# Fitting a nanobody to a bacterial amidase

This site on N-acetylmuramoyl-L-alanine amidase, a bacterial enzyme that cleaves peptidoglycan, mixes aromatic rings, exposed backbone and neighboring opposite charges. A binder has to cover the greasy parts without leaving buried polar groups unpaired.

Target sequence: MRQITHLVVHCTATPKNTTIASIRRYWKEALGWKSVGYHKIIEANGNIVQLAPDSTITNGVQGHNTTSLHVSYIGGKDEDDRSIQQRQAIAAVLLGWLQKYPKARICGH

Starting nanobody: QVQLVESGGGLVQAEGSLRLSCLVSGDISAGYALGWYRQAPGKQREFVARIDFLDDTEYADSVRGRFTISKDNSKKTLYLQMGSLQPEDTAVYYCRLRQSVTYWGQGTQVTVSS

Predicted structure:
């Protein structure tokens, strides 16, 4: 079991209408990644999509991935543009993770 | 945890060209956007160009057609190719990394003489 010390909140830094399919395609085909970048991704409407289980090491942040879980919202092109639904979804994801990993710290990246 | 170092600025004659570089080091997220902003003396910092990790680009109207933003993932470097430079392009140019937090470089001076 991986020891989880950090719960990391990201944005994709893209327009809010960017699709998960295009993001996964870029990671795999343009970057050659064998794993995804985030455990969960939050669409503009607040929909939570799980891309990998907690046990998987993802490519969320270079150099710190072995002990972290990653959630990202689609958006954040110029500034934090999270919808109310995205804010609520991120809070729900983090609370669920804190119940499993009570010593983990929440951070942004 | 992230450093941005700009280079390539200098003095150039009007209608000339320059290429700016920004070396990105540290903890880069799986999703991000890079950009160039500039600030002339006595003015607010303004947007010039951005490119996200999916290679989608955007330009300010004042530079569209004259400037080209690009990145090299393997070298972790952002570029700005500036052509048809005019005196009003004179400014300090800043590299910007947007992930959940925004990071700025220290800037590189571009001076366009008439």
């Amino acid at each position: 079991m991986r020891q989880i010390t950090h719960l990391v909140v990201h944005c994709t830094a893209t327009p809010k209408n960017t699709t998960i399919a295009s993001i996964r395609r870029y990671w795999k085909e343009a970057l050659g990644w064998k794993s995804v970048g985030y455990h969960k991704i939050i669409e503009a409407n607040g929909n939570i999509v799980q891309l990998a289980p907690d046990s998987t090491i993802t490519n969320g942040v270079q150099g710190h991935n072995t002990t972290s879980l990653h959630v990202s919202y689609i958006g954040g092109k110029d500034e934090d543009d999270r919808s109310i639904q995205q804010r609520q979804a991120i809070a729900a994801v983090l609370l669920g993770w804190l119940q499993k990993y009570p010593k983990a710290r929440i951070c942004g990246h | 945890q992230v450093q941005l170092v700009e280079s390539g600025g200098g003095l150039v004659q009007a209608e000339g060209s320059l290429r700016l570089s920004c070396l990105v080091s540290g903890d880069i997220s799986a999703g991000y956007a890079l950009g160039w902003y500039r600030q002339a003396p006595g003015k607010q910092r303004e947007f010039v160009a951005r490119i996200d990790f999916l290679d989608d680009t955007e330009y300010a109207d004042s530079v569209r057609g004259r400037f080209t933003i690009s990145k090299d993932n393997s070298k972790k470097t952002l570029y700005l190719q500036m052509g048809s430079l005019q005196p009003e392009d004179t400014a300090v140019y800043y590299c910007r990394l947007r992930q959940s937090v925004t990071y700025w470089g220290q800037g590189t001076q571009v001076t366009v003489s008439s």

The complexes here are models, so every structure and binding outcome is predicted rather than measured. Numbering is sequential along each chain, without an antibody scheme. Each design is built on, and compared with, the best so far, called the template.

## The loops around the site

The first design swaps aspartate 27 to tyrosine and leucine 54 to isoleucine. In CDR1, Asp27 touches target Val61 and hydrogen-bonds to His64 and His109; in CDR2, Leu54 rests on target Ile23 and Tyr26. With these swaps, predicted affinity is about preserved, and the template stays. Tyr27 touches only target Gln62, Ile54 keeps only target Tyr26, and binder Ser100 loses its hydrogen bonds to target His109, apparently at little net cost.

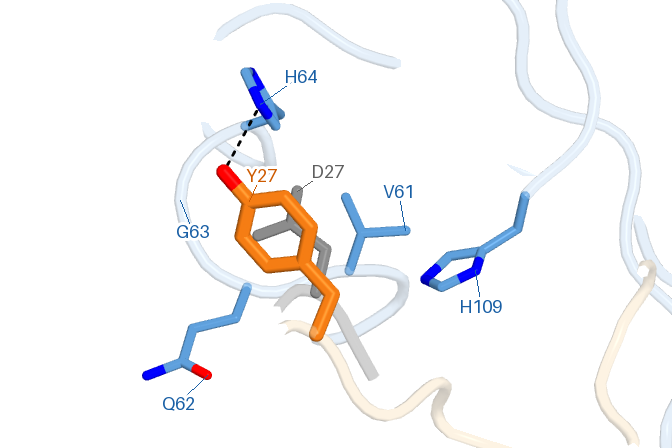
Aspartate 27 to tyrosine near target Val61, Gln62 and His64, with the old side chain gray, the new one orange and target residues blue. In every panel, a dashed line is a polar contact in that particular model; the text goes by what most predictions agree on, which may be fewer bonds.

Next come leucine 54 to phenylalanine and arginine 98 to lysine. Leu54 lies against target Ile23 and Tyr26, while CDR3's Arg98 bonds to the target's Gly76 backbone and touches Glu79. The model estimates greatly diminished binding. No reliable pose emerges, so crowding by the ring and lysine's shorter reach are only guesses.

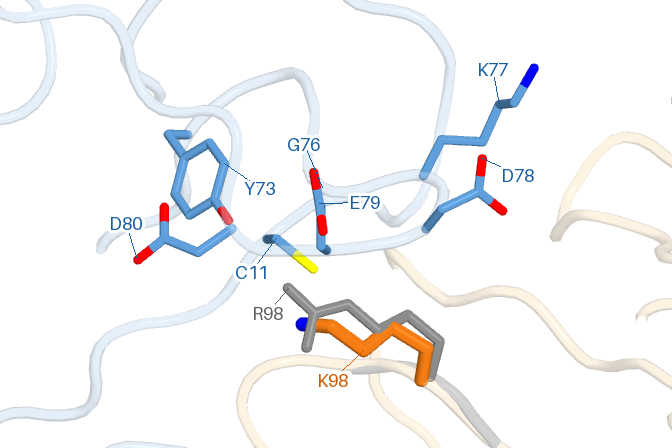
Arginine 98 to lysine, overlaid on the template's pose, near target Gly76, Asp78 and Glu79.

Glutamine 99 to phenylalanine and valine 101 to glycine alter CDR3 residues that both touch and hydrogen-bond to target His109. The predicted consequence is a loss of binding. The complex is too uncertain to show why, though glycine may loosen the loop.

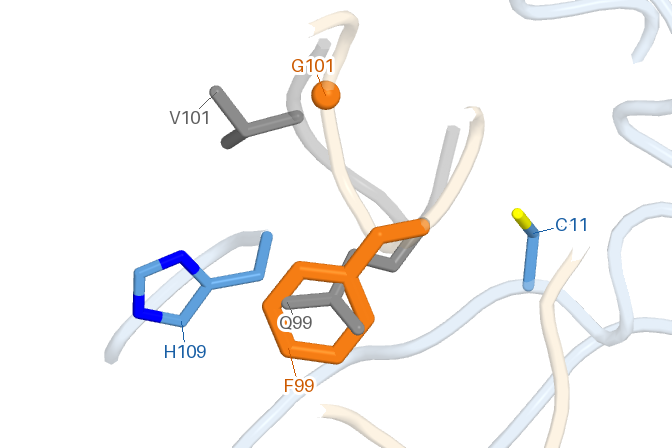
Glutamine 99 to phenylalanine and valine 101 to glycine beside target Cys11 and His109.

## CDR2 and the target helix

Phenylalanine 53 to isoleucine is paired with leucine 54 to isoleucine. Both old residues touch Ile23 and Tyr26 on the target helix, and Phe53 also reaches target Thr12 and Thr14. We'd expect stronger binding, and this becomes the template. Ile53 sits on target Thr14 and Tyr26, and Ile54 moves to target Thr18 and Ser22. Target Tyr26 trades hydrogen bonds with the framework for one with binder Tyr32, and binder Tyr37 bonds to target Asp78, suggesting that the nanobody settles differently.

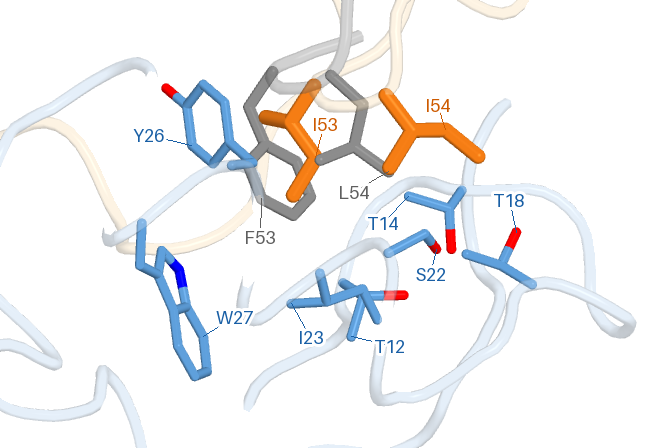
Phenylalanine 53 and leucine 54, each to isoleucine, among target Thr14, Thr18, Ser22 and Tyr26.

The next swaps are isoleucine 28 to leucine and aspartate 52 to phenylalanine. Ile28 grazes target Gln62; Asp52 touches target Thr14 and forms a salt bridge with Lys77. Predicted affinity climbs, and both carry forward. Leu28 stays peripheral, while Phe52 covers target Thr14, Pro15 and Lys77. Burying their nonpolar atoms may be worth more than the salt bridge.

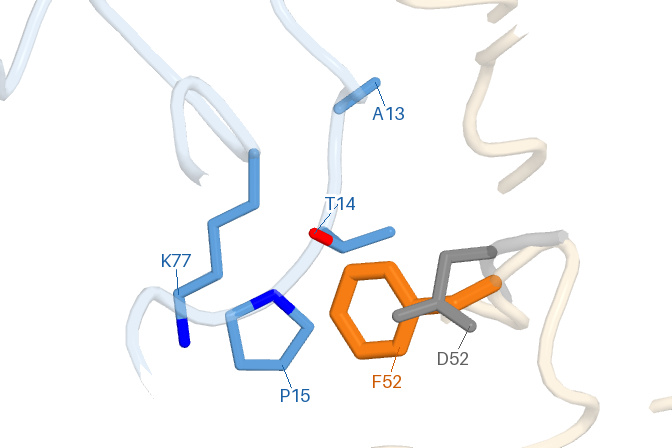
Aspartate 52 to phenylalanine beside target Thr14, Pro15 and Lys77.

## CDR1 and its neighbors

Now take tyrosine 32 to lysine and arginine 96 to threonine. Tyr32 bonds to the target's Thr12 backbone and Tyr26, while Arg96 forms a salt bridge and hydrogen bond with target Asp78. The model estimates much weaker binding. Lys32 keeps the tyrosine's bonds, but Thr96 has no lasting contact, making the lost charge pair the likelier cause.

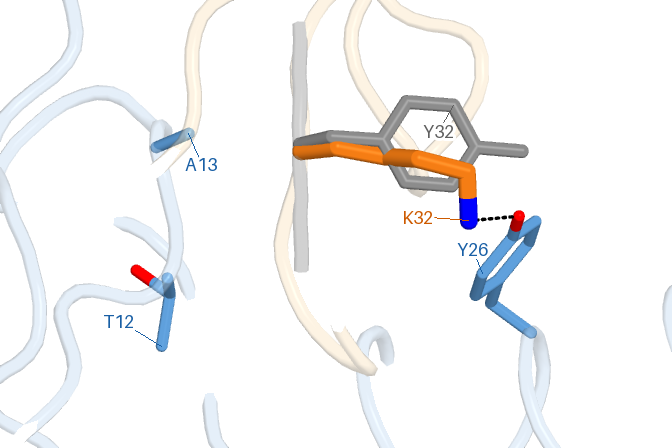
Tyrosine 32 to lysine near target Thr12, Ala13 and Tyr26.

Alanine 30 to arginine comes with glycine 31 to arginine. Ala30 nestles among target Trp27, Trp33, Gly37 and Tyr38, and Gly31's backbone bonds to that tyrosine. The computed result is a large loss of binding. There is no dependable pose; probably this aromatic pocket cannot house such long, charged side chains.

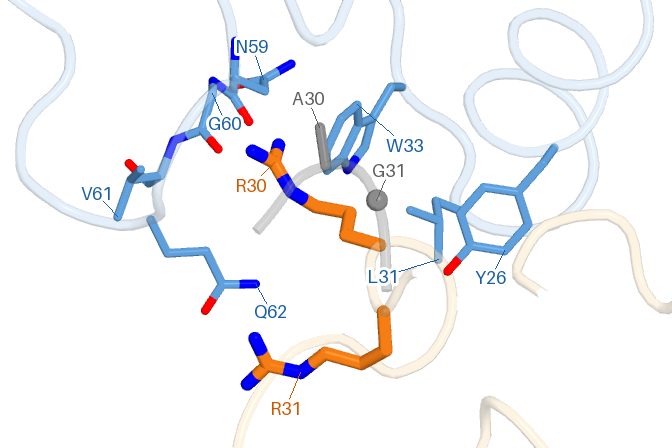
Alanine 30 and glycine 31, each to arginine, overlaid on the template's pose near target Tyr26, Trp33 and Gly60.

Glycine 31 to aspartate and isoleucine 53 to phenylalanine follow. Gly31 bonds to target Tyr38, and Ile53 touches target Thr14 and Tyr26. We'd expect binding far weaker than the template's. Phe53 recovers its original contacts and Asp31 bonds to target Trp27 and Tyr38, but binder Ala30 and Tyr32 lose hydrogen bonds. Burying a carboxylate among aromatics may cost more than its bonds repay.

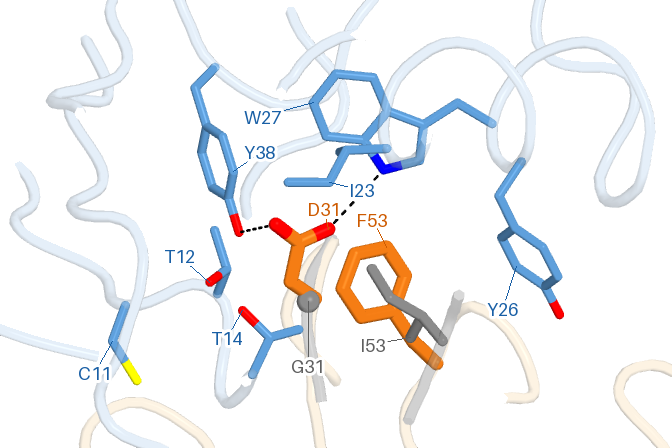
Glycine 31 to aspartate and isoleucine 53 to phenylalanine among target Thr12, Tyr26, Trp27 and Tyr38.

Aspartate 27 to tyrosine returns, with valine 101 to threonine. In this template, Asp27 only brushes target Gln62, and Val101 only brushes target His109. Predicted affinity climbs sharply, giving a new template. Tyr27 lies along target Val61 and Gln62 and bonds to the backbone of Gly60 and Val61, while binder Thr101 remains marginal. That points to the tyrosine, although its earlier neutral showing suggests a dependence on the surrounding swaps.

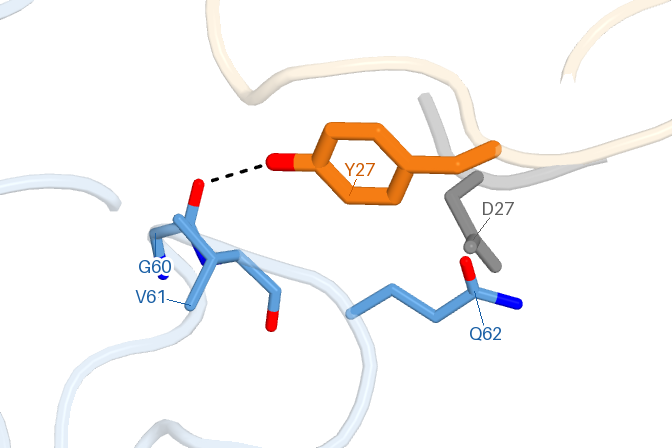
Aspartate 27 to tyrosine beside target Gly60, Val61 and Gln62.

Tyrosine 27 to valine changes that contact with the target's Gly60 loop, while isoleucine 54 to asparagine changes the residue on target Thr18, Ser22 and Ile23. The model estimates diminished binding. Val27 reaches only target Gln62, and Asn54 only bonds to target Ser22, so reduced packing at either site could explain it.

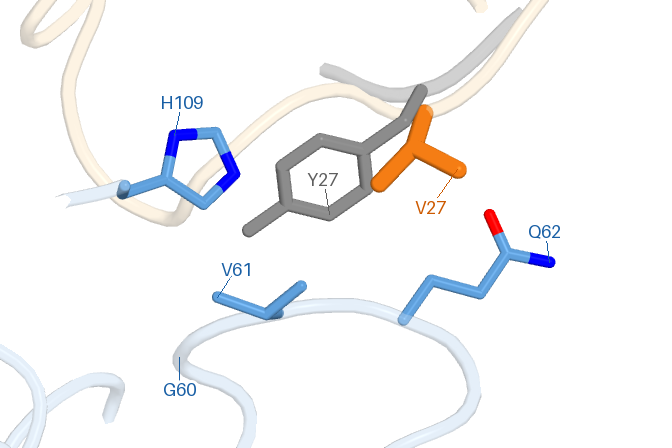
Tyrosine 27 to valine near target Gly60, Val61 and Gln62.

## CDR3 and the aromatic patch

Arginine 98 to serine is combined with serine 100 to lysine. Arg98 bonds to the target's Gly76 backbone and lies along Asp78 and Glu79; Ser100 bonds to the target's His109 backbone. The predicted effect is a large loss of binding. No trustworthy pose results, but serine is plausibly too short to replace arginine.

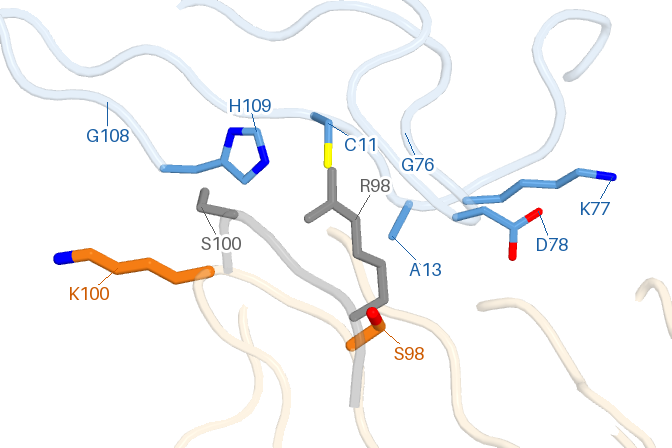
Arginine 98 to serine and serine 100 to lysine near target Gly76, Asp78 and His109.

Alanine 30 to isoleucine and arginine 98 to leucine alter the contacts with the target's aromatic pocket and acidic loop, respectively. We'd expect far weaker binding. The binder cannot be placed with confidence. Isoleucine may overfill the pocket, and leucine's side chain cannot hydrogen-bond.

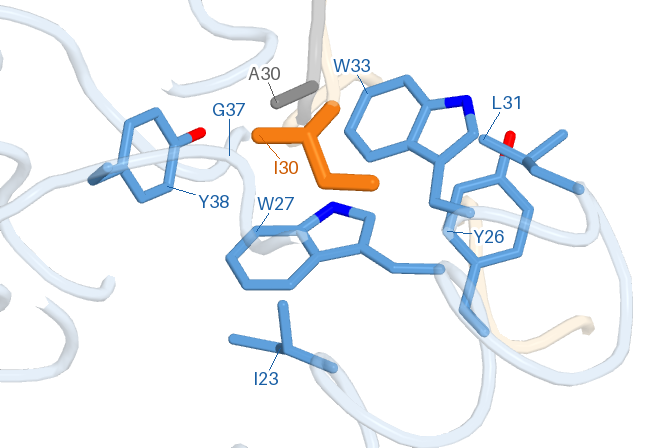
Alanine 30 to isoleucine, overlaid on the template's pose, among target Trp27, Trp33 and Tyr38.

Next are tyrosine 27 to aspartate and glutamine 99 to phenylalanine. Tyr27 holds the target's Gly60 loop, whereas Gln99 now just skims target Cys11 and Ala13. Predicted affinity falls steeply. Phe99 meets target His109, but Asp27 retains only target Gln62, consistent with the tyrosine's bonds mattering.

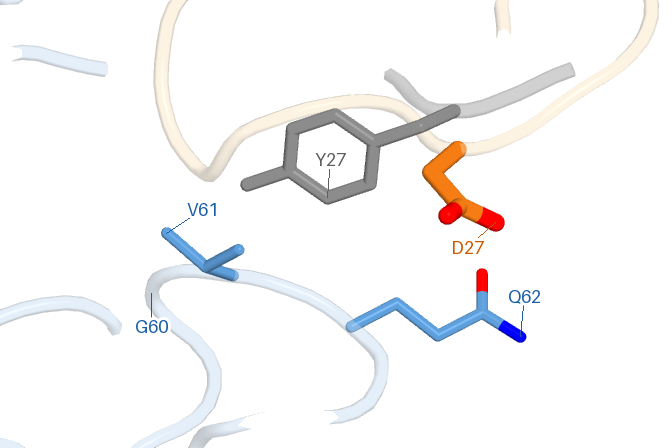
Tyrosine 27 to aspartate beside target Gly60, Val61 and Gln62.

Alanine 30 to valine enlarges the pocket residue, and arginine 96 to methionine replaces a partner of target Asp78. The model estimates reduced binding. Val30 stays in the pocket but loses the backbone bond to target Trp27, binder Tyr27 and Tyr32 also shed bonds, and Met96 finds no stable partner. A displaced CDR1 and the missing salt bridge could both contribute.

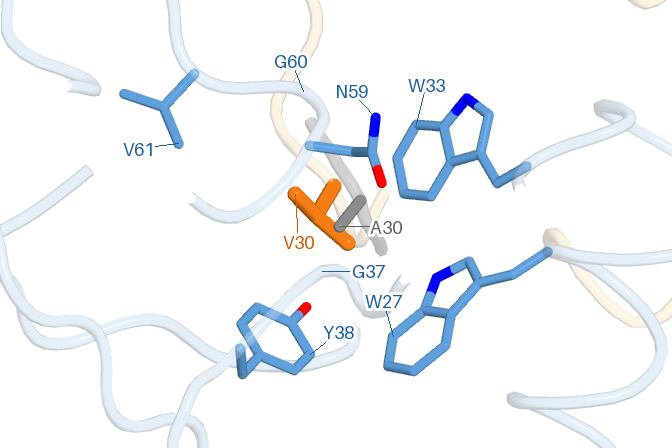
Alanine 30 to valine among target Trp27, Trp33, Tyr38 and Gly60.

Tyrosine 32 to histidine accompanies isoleucine 53 to leucine. Both old residues touch target Tyr26, and Ile53 also meets target Thr14 and Ile23. The computed consequence is a loss of binding. His32 keeps only the backbone bond to target Thr12, and Leu53 touches only target Tyr26, suggesting a looser fit around the helix despite new framework contacts.

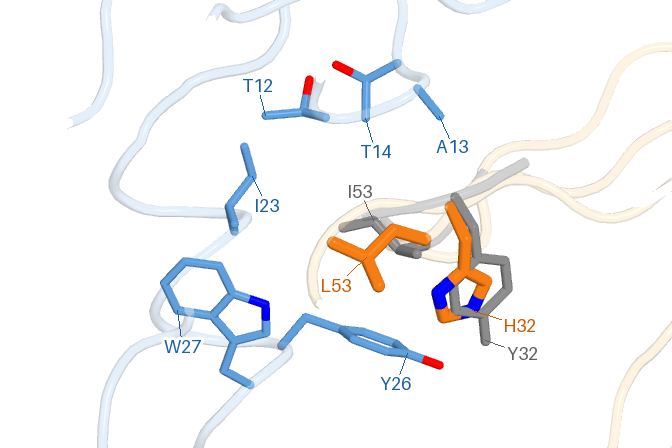
Tyrosine 32 to histidine and isoleucine 53 to leucine near target Thr12, Thr14, Ile23 and Tyr26.

Glycine 31 to aspartate and serine 100 to glycine change residues bonded to target Tyr38 and His109, respectively. We'd expect binding far below the template's. Asp31 bonds to target Trp27 and Tyr38, Gly100 hardly makes contact, and binder Tyr27 leaves its backbone partners for target His64. Buried charge is again a suspect, alongside a slacker CDR3.

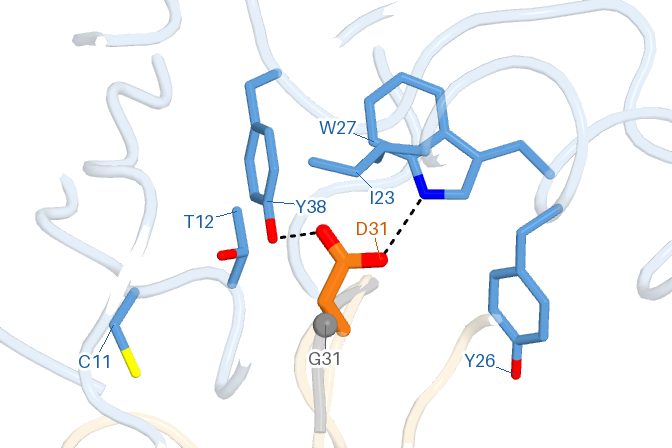
Glycine 31 to aspartate among target Thr12, Trp27 and Tyr38.

## The whole interface

The best design carries Tyr27, Leu28, Phe52, Ile53, Ile54 and Thr101. Its interface is modeled with confidence, and it is predicted to bind far better than the starting nanobody.

Final sequence: QVQLVESGGGLVQAEGSLRLSCLVSGYLSAGYALGWYRQAPGKQREFVARIFIIDDTEYADSVRGRFTISKDNSKKTLYLQMGSLQPEDTAVYYCRLRQSTTYWGQGTQVTVSS

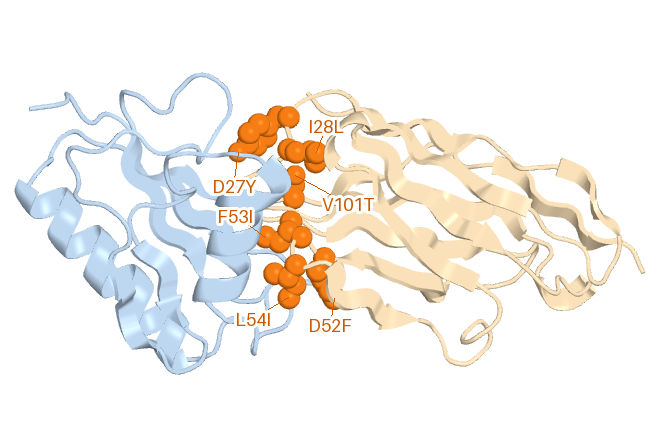
The final complex, with the target pale blue, the binder pale orange and side chains that differ from the start as orange spheres.

Because the swaps came in pairs, preferences at single positions are inferences. In CDR1, the predictions favor tyrosine at 27 against the target's Gly60 loop, tiny residues at 30 and 31 in the aromatic pocket, and tyrosine at 32 beside target Tyr26. In CDR2, they favor an aromatic ring at 52 over target Pro15, with isoleucines at 53 and 54 along the helix. In CDR3, they favor arginines at 96 and 98 facing the acidic loop, and serine at 100 against target His109.

They argue against adding bulk or charge at binder positions 30 and 31, removing either CDR3 arginine, or giving up the ring at 27 once it is seated.